The starting design is a 90-residue minibinder with three helices, set against a type II toxin-antitoxin system VapC family toxin from Aurantimonadaceae. Its second and third helices and their adjoining loops form most of the interface, while the first helix makes limited contact. All structures here are computed, and each effect on binding is a prediction drawn from them rather than a measurement.

Target sequence: MRHPSVYLDTNIVIRLIEYRDEEVQAFLRSIHTRDGMVVSSELTPAEALVLPIKERDHELVAHYEDFLSTEVGIVIVPVSRTVLRRCAELRAEFGGRTPDAIHVASAIEPECQYFLTADRRIRAPTTLEMLDIGTLQDWSASP

Starting binder sequence: SAEDERMVAMYQAEGERLKAQLHEVEALLAAAGGADTPETRRLRARKAQLQQDLMYAEIRFLQHIPPKDKTPEGIKERERKHAEANGRPQ

This is the structural model for those sequences.
């Protein structure tokens, strides 16, 4: 029996850290309860930290770094040549921007089941189930 | 508030205890050099459990940090600032 695995894009991490989005938290708790895996990318801190660093918000930077630490048990996919090659293949097929395609490729690499995003326009192969935060059901309430 | 500060301190202390236990398990696994024995399998299972406990503690910690403006307008403005900082058009 497979444990659920979910990929978090940068905007989901922003919502969790800066807004404490309760539906994202409930979703993550349901993954944790099922011994699931939470995944993101080394690209995620590269995107999320720019604004807090510009603002000199050292406390917020620390919160992002703590959550994106492998010590918390989040799997952080490196932006490897393999990921970048897949990024190019995804863009050739679906179009879109390089950062979005890196996130999708990073979810495919460890074979994530779910991709949680705030952007319904992100396209991905059907083997990856795209979950839109804006229409996220009571998924955590389902057995 | 004083209750919020107490809760934050409690979750930080829990996180530090879990990190210390995790570092100890990681050191034992490193000393084993990748061996696949009943003991190393037990240590890897304990490591996985500690990592999940730590993630849960960190998530609980986040719940006690005051949020920024949660109105739809506030969230949209913050997302716009993040996009602008990354050189992305809105």
């Amino acid at each position: 029996m497979r444990h659920p695995s979910v990929y978090l894009d940068t905007n989901i991490v922003i919502r969790l850290i800066e807004y404490r989005d309760e539906e994202v938290q409930a979703f993550l708790r349901s993954i944790h309860t099922r011994d699931g895996m939470v995944v993101s990318s080394e690209l995620t801190p590269a995107e999320a930290l720019v604004l807090p660093i510009k603002e000199r918000d050292h406390e917020l930077v620390a919160h992002y770094e703590d959550f994106l630490s492998t010590e918390v048990g989040i799997v952080i996919v490196p932006v490897s040549r393999t990921v970048l090659r897949r990024c190019a293949e995804l863009r050739a097929e679906f179009g879109g921007r390089t950062p979005d395609a890196i996130h999708v490729a990073s979810a495919i690499e460890p074979e994530c089941q779910y991709f949680l995003t705030a952007d319904r326009r992100i396209r991905a192969p059907t083997t990856l189930e795209m979950l839109d935060i804006g229409t996220l059901q009571d998924w955590s309430a389902s057995p | 508030s004083a209750e919020d500060e107490r809760m934050v301190a409690m979750y930080q202390a829990e996180g530090e205890r879990l990190k210390a236990q995790l570092h100890e398990v990681e050191a034992l696994l490193a000393a084993a050099g990748g061996a696949d024995t009943p003991e190393t399998r037990r240590l890897r299972a304990r490591k996985a459990q500690l990592q999940q406990d730590l993630m849960y503690a960190e998530i609980r910690f986040l719940q006690h940090i005051p949020p920024k403006d949660k109105t739809p307008e506030g969230i949209k403005e913050r997302e716009r600032k993040h996009a602008e900082a990354n050189g992305r058009p809105q």

The binder's second helix runs from the target loop around V72, past target H32 and D66, toward target I17. A connecting loop crosses target E18 and Y19, and the third helix lies along target R15, E18 and L51. Each variant is built on and compared with the reference, meaning the best design so far, initially the starting design. Substitutions always refer to the binder.

The first variant carries D69A, in the connecting loop, where the aspartate only grazes target Y19. In predicted binding, it far outperforms the starting design and becomes the reference. The alanine rests against Y19, and neighbouring binder K68 gains a salt bridge with target D57 and contact with target L60. Removing a carboxylate near acidic target E18 may let the loop settle more closely.

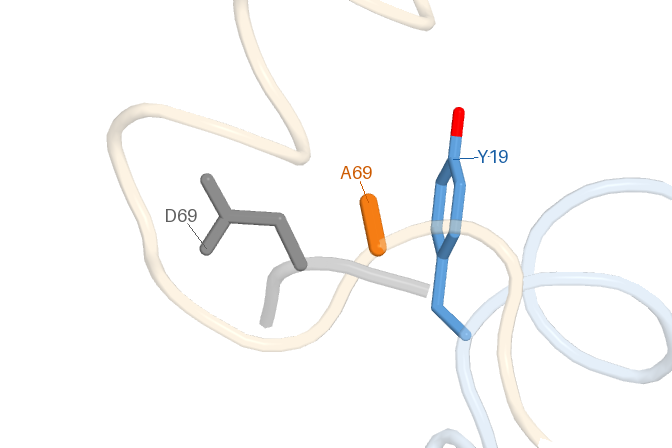
D69A beside target Y19, with the old side chain in gray, the new one in orange and the target in blue. The close-ups each come from a single predicted structure, whose polar contacts are dashed; the description keeps to bonds found in a majority of the models.

E58L+R88Y replaces a second-helix glutamate that touches target F67 and lies near target D66, and a tail arginine close to target R97. Our model suggests that the pair enhances recognition of the target, and both substitutions are carried forward. Binder L58 packs against D66 and F67, while Y88 hydrogen-bonds to target E47 and touches target P99. Each change removes a like-charge pairing, which plausibly explains the gain, although their shares cannot be separated.

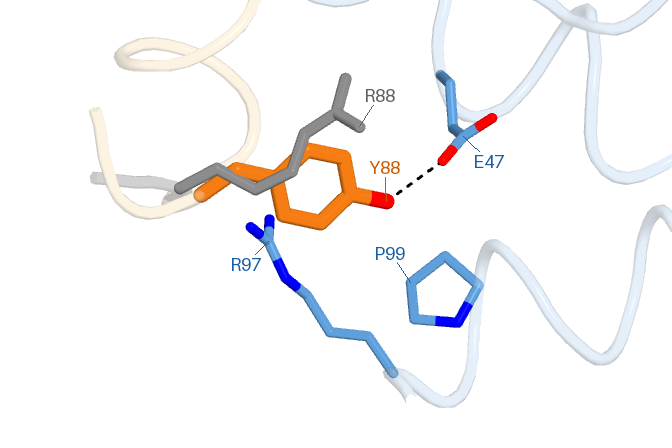
R88Y with target E47, R97 and P99.

In I59F+R78W, the second-helix isoleucine being replaced contacts target Q25 and L28, and the third-helix arginine forms salt bridges with target E18 and E55. Predicted binding moves in neither direction, so the reference stands. Binder F59 additionally reaches target L16 and F67. W78 stays against target Y19 and L51 but exchanges the salt bridges for a hydrogen bond to E18. Added packing may offset lost charge pairing, or both changes may matter little.

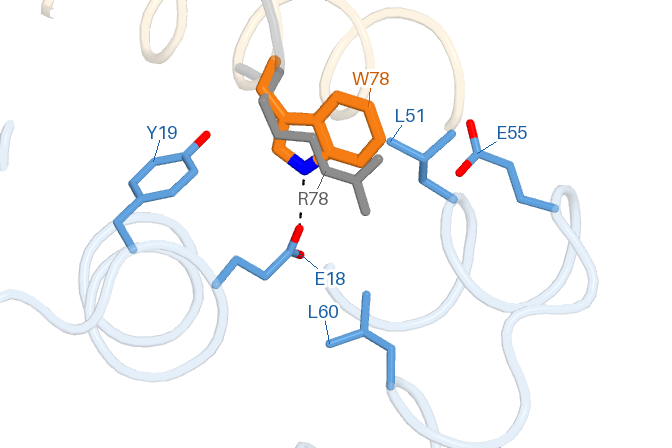
R78W with target E18, Y19, L51, E55 and L60.

Q63M alters a glutamine at the end of the second helix that hydrogen-bonds to target Q25 and, through its backbone, to target R20. The variant's computed binding parallels that of the reference, and it is not retained. Methionine keeps the backbone bond and lies against target R20, E22 and Q25, apparently a fair exchange for the side-chain hydrogen bond.

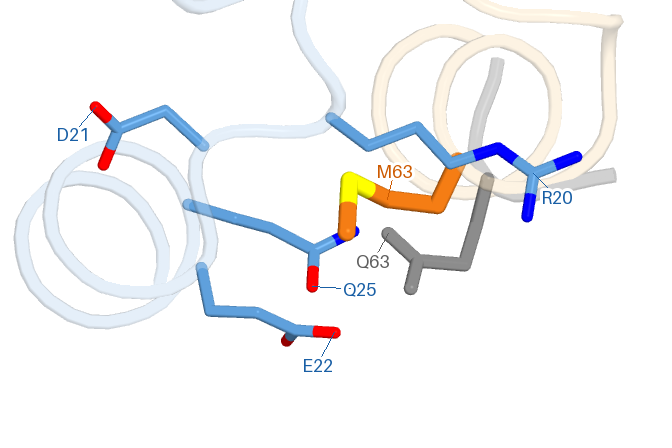
Q63M with target R20, D21, E22 and Q25.

R78W+E79W changes adjacent third-helix residues, the arginine paired with target E18 and E55 and the glutamate paired with target R15. The model suggests that this greatly hinders recognition, and the reference is unchanged. Both tryptophans find contacts, W79 with target N11, I14, R15 and Y19, but the salt bridges are gone. Aromatic bulk seems a poor replacement for complementary charges here. The earlier tolerance of R78W casts suspicion on E79W or the combined loss, though neither substitution is tested alone.

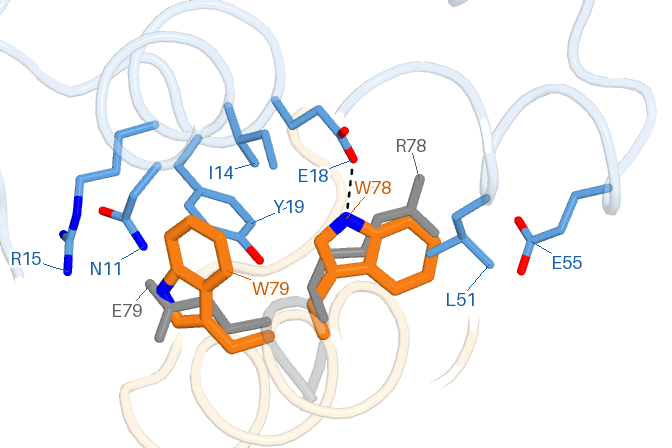
R78W+E79W with target N11, I14, R15, E18, Y19, L51 and E55.

F61S+A85W replaces a second-helix phenylalanine resting on target H63 and a third-helix alanine against target V50 and L51. No shift in binding is predicted, and the pair is set aside. Binder S61 has no persistent partner, and W85 contacts target K54 instead of the alanine's neighbours. The ring at position 61 may be dispensable, although compensation between the changes is possible.

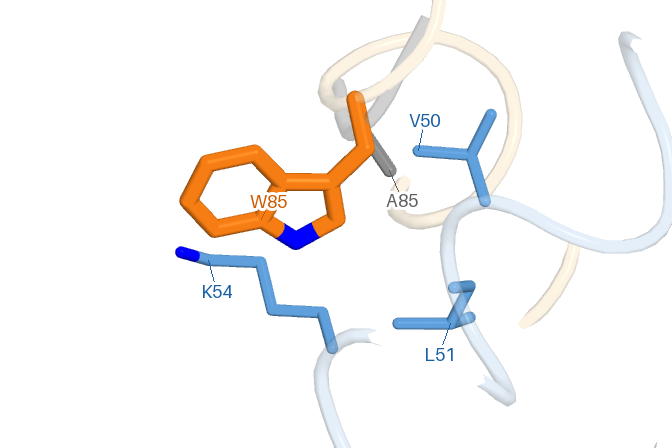
A85W with target V50, L51 and K54.

Y56F+L58E removes the hydroxyl from a second-helix tyrosine touching target R29 and restores glutamate where leucine meets target D66 and F67. The variant underperforms the reference in predicted binding and is dropped. Binder F56 contacts target L28, R29 and H32, while E58 again places a negative charge near D66. Renewed repulsion would agree with the E58L+R88Y result, but a cost from losing the hydroxyl cannot be excluded.

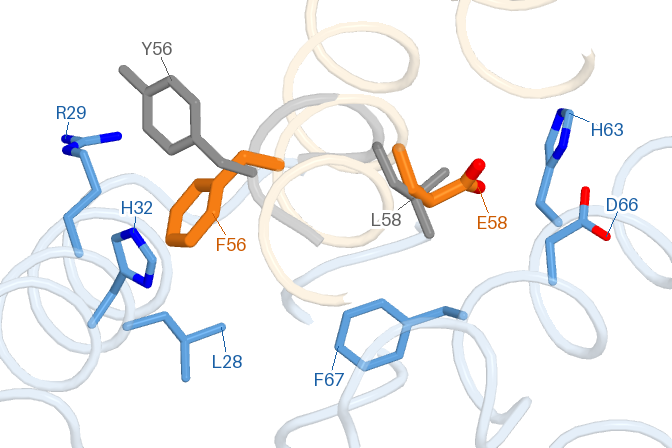
Y56F+L58E with target L28, R29, H32, H63, D66 and F67.

Q52Y+I75M changes a second-helix glutamine hydrogen-bonded to target H32 and a third-helix isoleucine lying on target Y19. Our model suggests that recognition is essentially unaffected, so neither is kept. Binder Y52 touches H32 without the hydrogen bond, and M75 reaches target R15 as well as Y19. Each replacement preserves packing with the original partner, which may be sufficient.

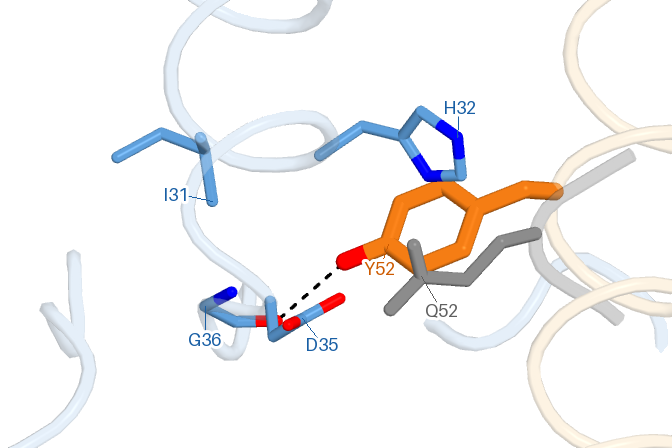
Q52Y with target I31, H32, D35 and G36.

L58P substitutes the second-helix leucine that sits against target D66 and F67. Predicted binding falls steeply, and the leucine stays. Proline still touches F67 but not D66, and farther along the helix binder Q51 and Q52 lose hydrogen bonds to target T70 and H32, respectively. Proline lacks the amide hydrogen needed for regular helical bonding, so it probably disturbs the helix beyond its own position.

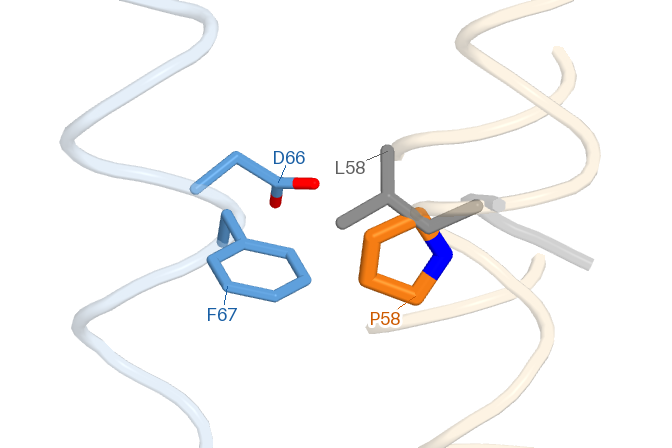
L58P with target D66 and F67.

L54W+I75W replaces a second-helix leucine contacting target E71 and V72 and the isoleucine on target Y19. Its modelled binding falls short of the reference, which is retained. Binder W54 keeps the same partners and W75 adds target I14 and R15, but in the connecting loop K68 loses target L60 and A69 loses Y19. The large rings may be accommodated at the expense of the loop's fit.

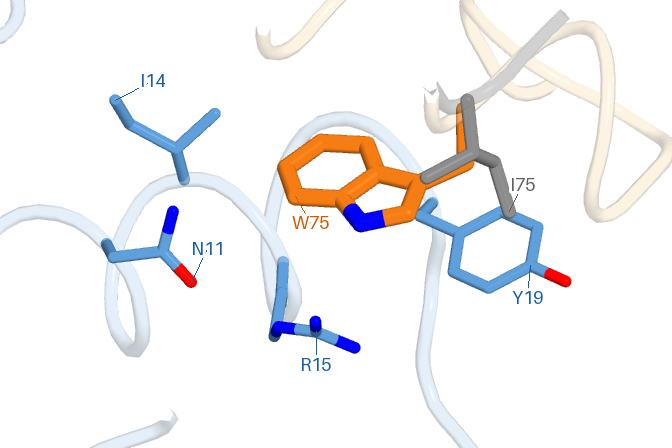
I75W with target N11, I14, R15 and Y19.

Q52E+K68E alters the glutamine bonded to target H32 and a loop lysine that pairs with target D57, touches target L60 and shares a backbone hydrogen bond with target E18. The model indicates much poorer recognition, and the variant is discarded. Binder E52 remains against H32 without its hydrogen bond, whereas E68 has no lasting contact. Because Q52Y+I75M loses the same H32 bond without evident cost, charge reversal beside acidic D57 and E18 is the likelier cause, though it is not isolated.

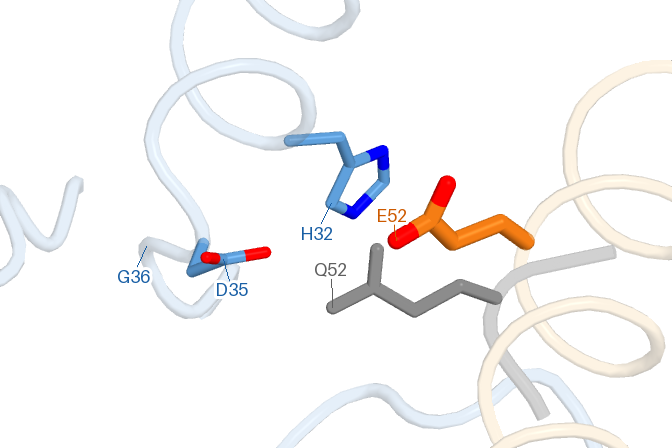
Q52E with target H32, D35 and G36.

Q51T+Q63D shortens two second-helix glutamines. The first hydrogen-bonds to the backbone of target T70 and touches target G73, and the second bonds to target R20 and Q25. The predicted direction for binding is downward, leaving the reference in place. Binder T51 only brushes the target loop from T70 to G73, while D63 keeps its hydrogen bonds. Threonine may lack the necessary reach, although the new charge at position 63, or the approach of binder R60 to like-charged target R29, could contribute.

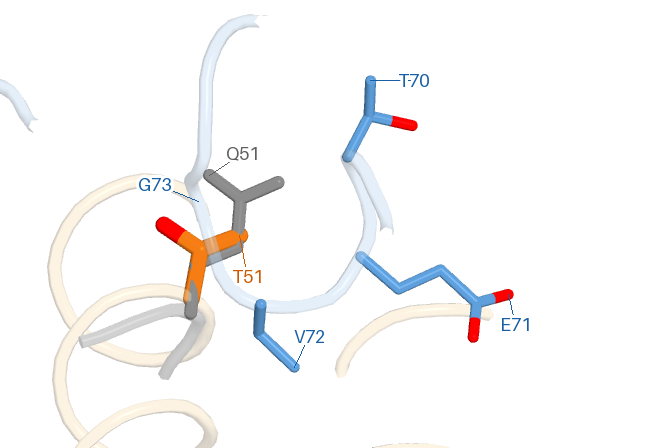
Q51T with target T70, E71, V72 and G73.

L62M+K81R changes a second-helix leucine contacting target I17 and H63 and a third-helix lysine lying along target L51. The variant is expected to bind less well than the reference and is not adopted. Binder M62 keeps I17 but loses H63, while R81 keeps L51 and adds a salt bridge with target E55. Leucine's branched shape may be worth more than that extra charge pair, but the effects are not separated.

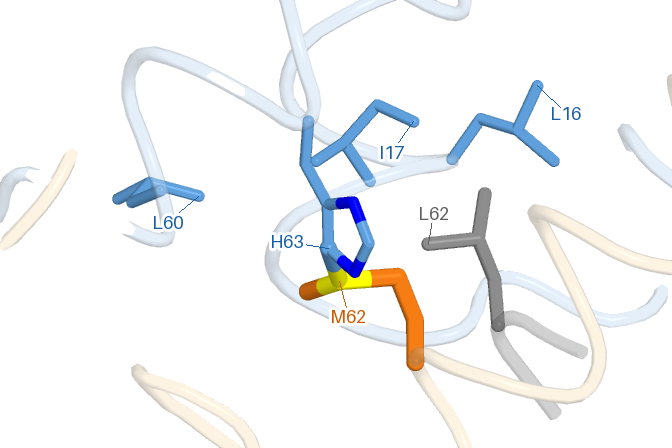
L62M with target L16, I17, L60 and H63.

M55I replaces a second-helix methionine that reaches a hydrophobic cluster of target V38, V72 and I74. Our model suggests that this hinders recognition, so methionine is kept. Isoleucine contacts only V72. Although similarly nonpolar, it is shorter and branches near the backbone, and probably cannot extend into the cluster as flexible methionine does.

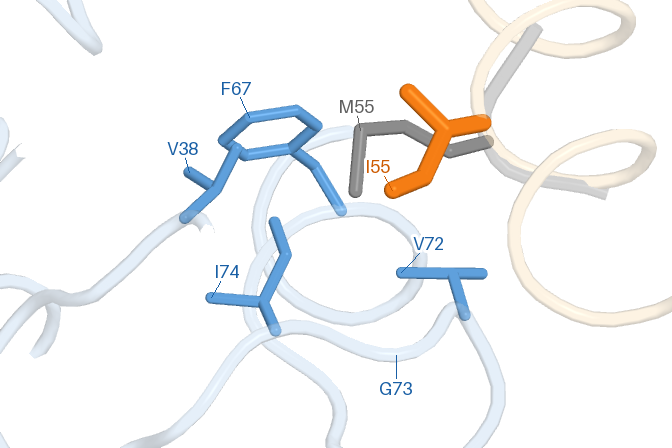
M55I with target V38, F67, V72, G73 and I74.

I59L+F61K changes the second-helix isoleucine against target Q25 and L28 and the phenylalanine on target H63. Predicted binding moves upward, and this variant becomes the reference. Binder L59 now packs against target L16, and K61 only skims target H63 and D66. Elsewhere, binder M55 gains target H32 and F67, and binder Q51 gains target E71. The helix may be seated better, with lysine offering some attraction to D66. However, the L16 contact and these neighbouring gains also appear in the neutral I59F+R78W variant, so contacts alone do not explain the improvement.

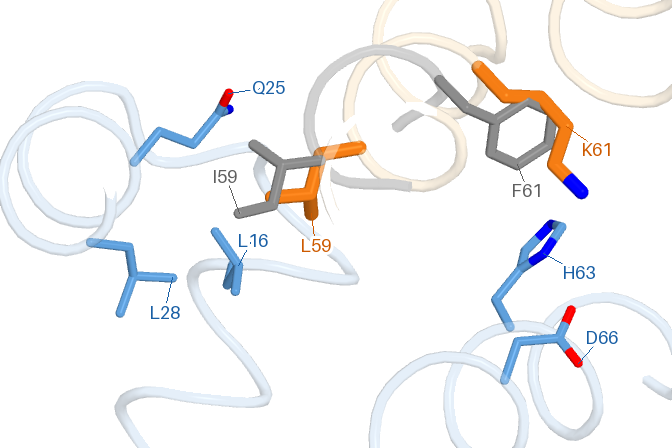
I59L+F61K with target L16, Q25, L28, H63 and D66.

K61N+K81I replaces the new lysine near target H63 and D66 and the lysine on target L51. In computed binding, the variant trails the reference, and both lysines remain. Binder N61 makes no sustained contact and I81 still touches L51, while binder L58 loses target F67 and binder K68 loses target L60. Removing positive charge near acidic target D66 and E55 could be responsible, though the direct contacts give little evidence.

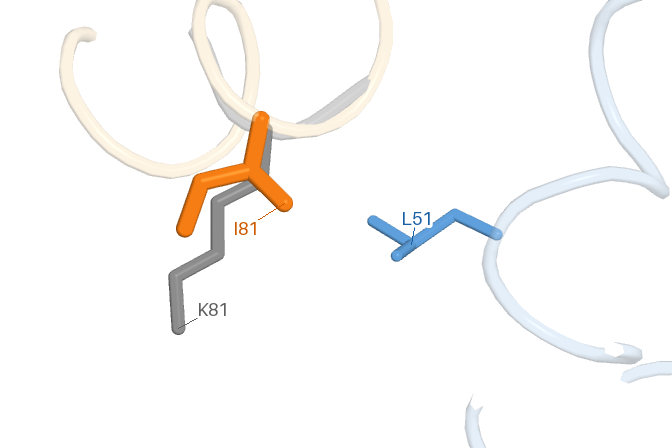
K81I with target L51.

K81Y changes only the lysine that lies along target L51. The model suggests no appreciable effect on recognition, and the reference is kept. Tyrosine contacts the same leucine, implying that a positive charge is not required at position 81. The preceding loss may therefore reflect K61N or isoleucine's particular shape.

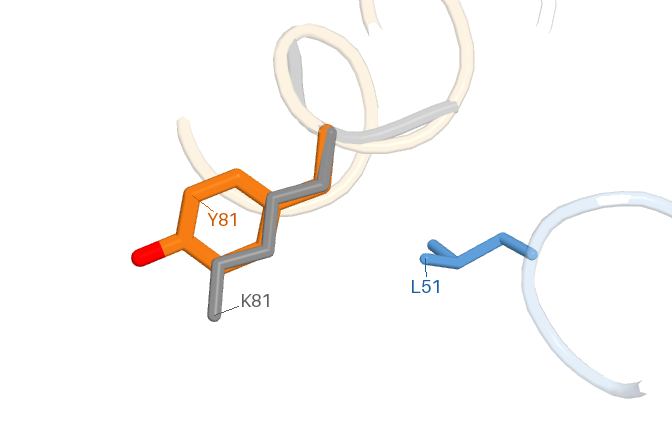
K81Y with target L51.

R6A+P89R replaces a first-helix arginine with no stable target partner and a tail proline in marginal contact with target R97. Predicted binding stays level, and the pair is not carried forward. Neither new residue engages the target consistently, as would be expected of positions outside the main interface.

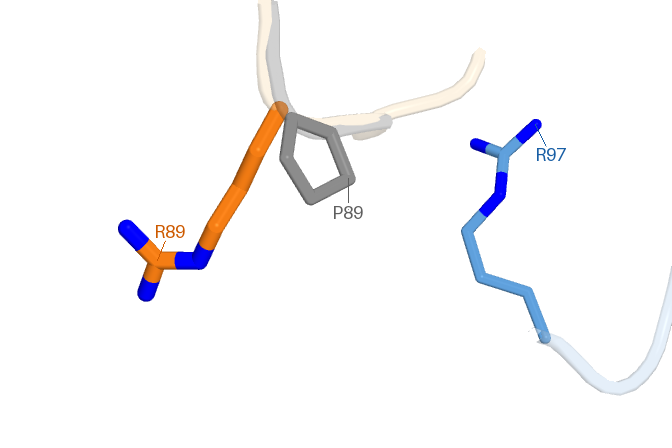
P89R with target R97.

The best design overall is the I59L+F61K variant, which carries E58L+I59L+F61K+D69A+R88Y relative to the start. Its predicted binding is far better than that of the starting design, and its interface is modelled with confidence.

Final binder sequence: SAEDERMVAMYQAEGERLKAQLHEVEALLAAAGGADTPETRRLRARKAQLQQDLMYALLRKLQHIPPKAKTPEGIKERERKHAEANGYPQ

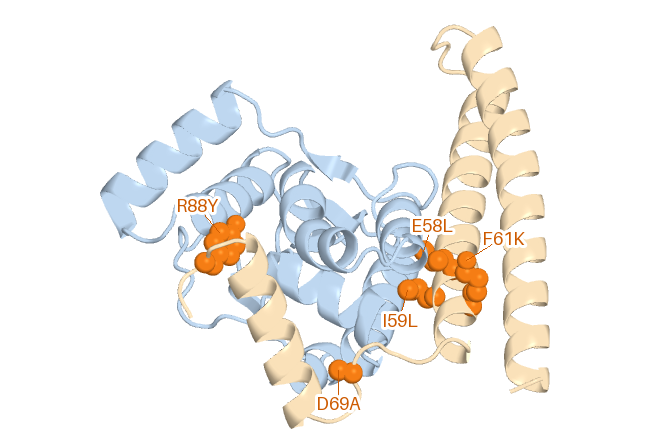
The final complex, with the target in pale blue, the binder in pale orange and side chains that differ from the start as orange spheres.

Against this target, the predictions favor a second helix with a largely nonpolar face of well-fitted side chains. On the binder, this means flexible M55 reaching target V72 and I74, L54 beside target V72, uncharged L58 against target D66 and F67, and L59 and L62 against target L16 and I17. Polar groups border this face, with binder Q51 and Y56 hydrogen-bonding to the target backbone and K61 lying near target D66. In the connecting loop, the predictions favor a small neutral residue at position 69 against target Y19 and a positive one at position 68 toward target D57.

Along the third helix and tail, the favored arrangement retains binder R78 and E79 opposite the complementary charges of target E18, E55 and R15, keeps binder H82 against target I14, E18 and L51, and places Y88 by target E47 and P99. Binder positions 52, 63 and 81 accept some alternatives. Many of these preferences rest on paired substitutions, and the clearest individual evidence is for alanine at 69, methionine at 55 and the exclusion of proline at 58. The predictions also argue against acidic residues facing the target's acidic patches, shorter side chains where reach is needed, and paired tryptophans that add contacts at the cost of salt bridges or the fit of the connecting loop.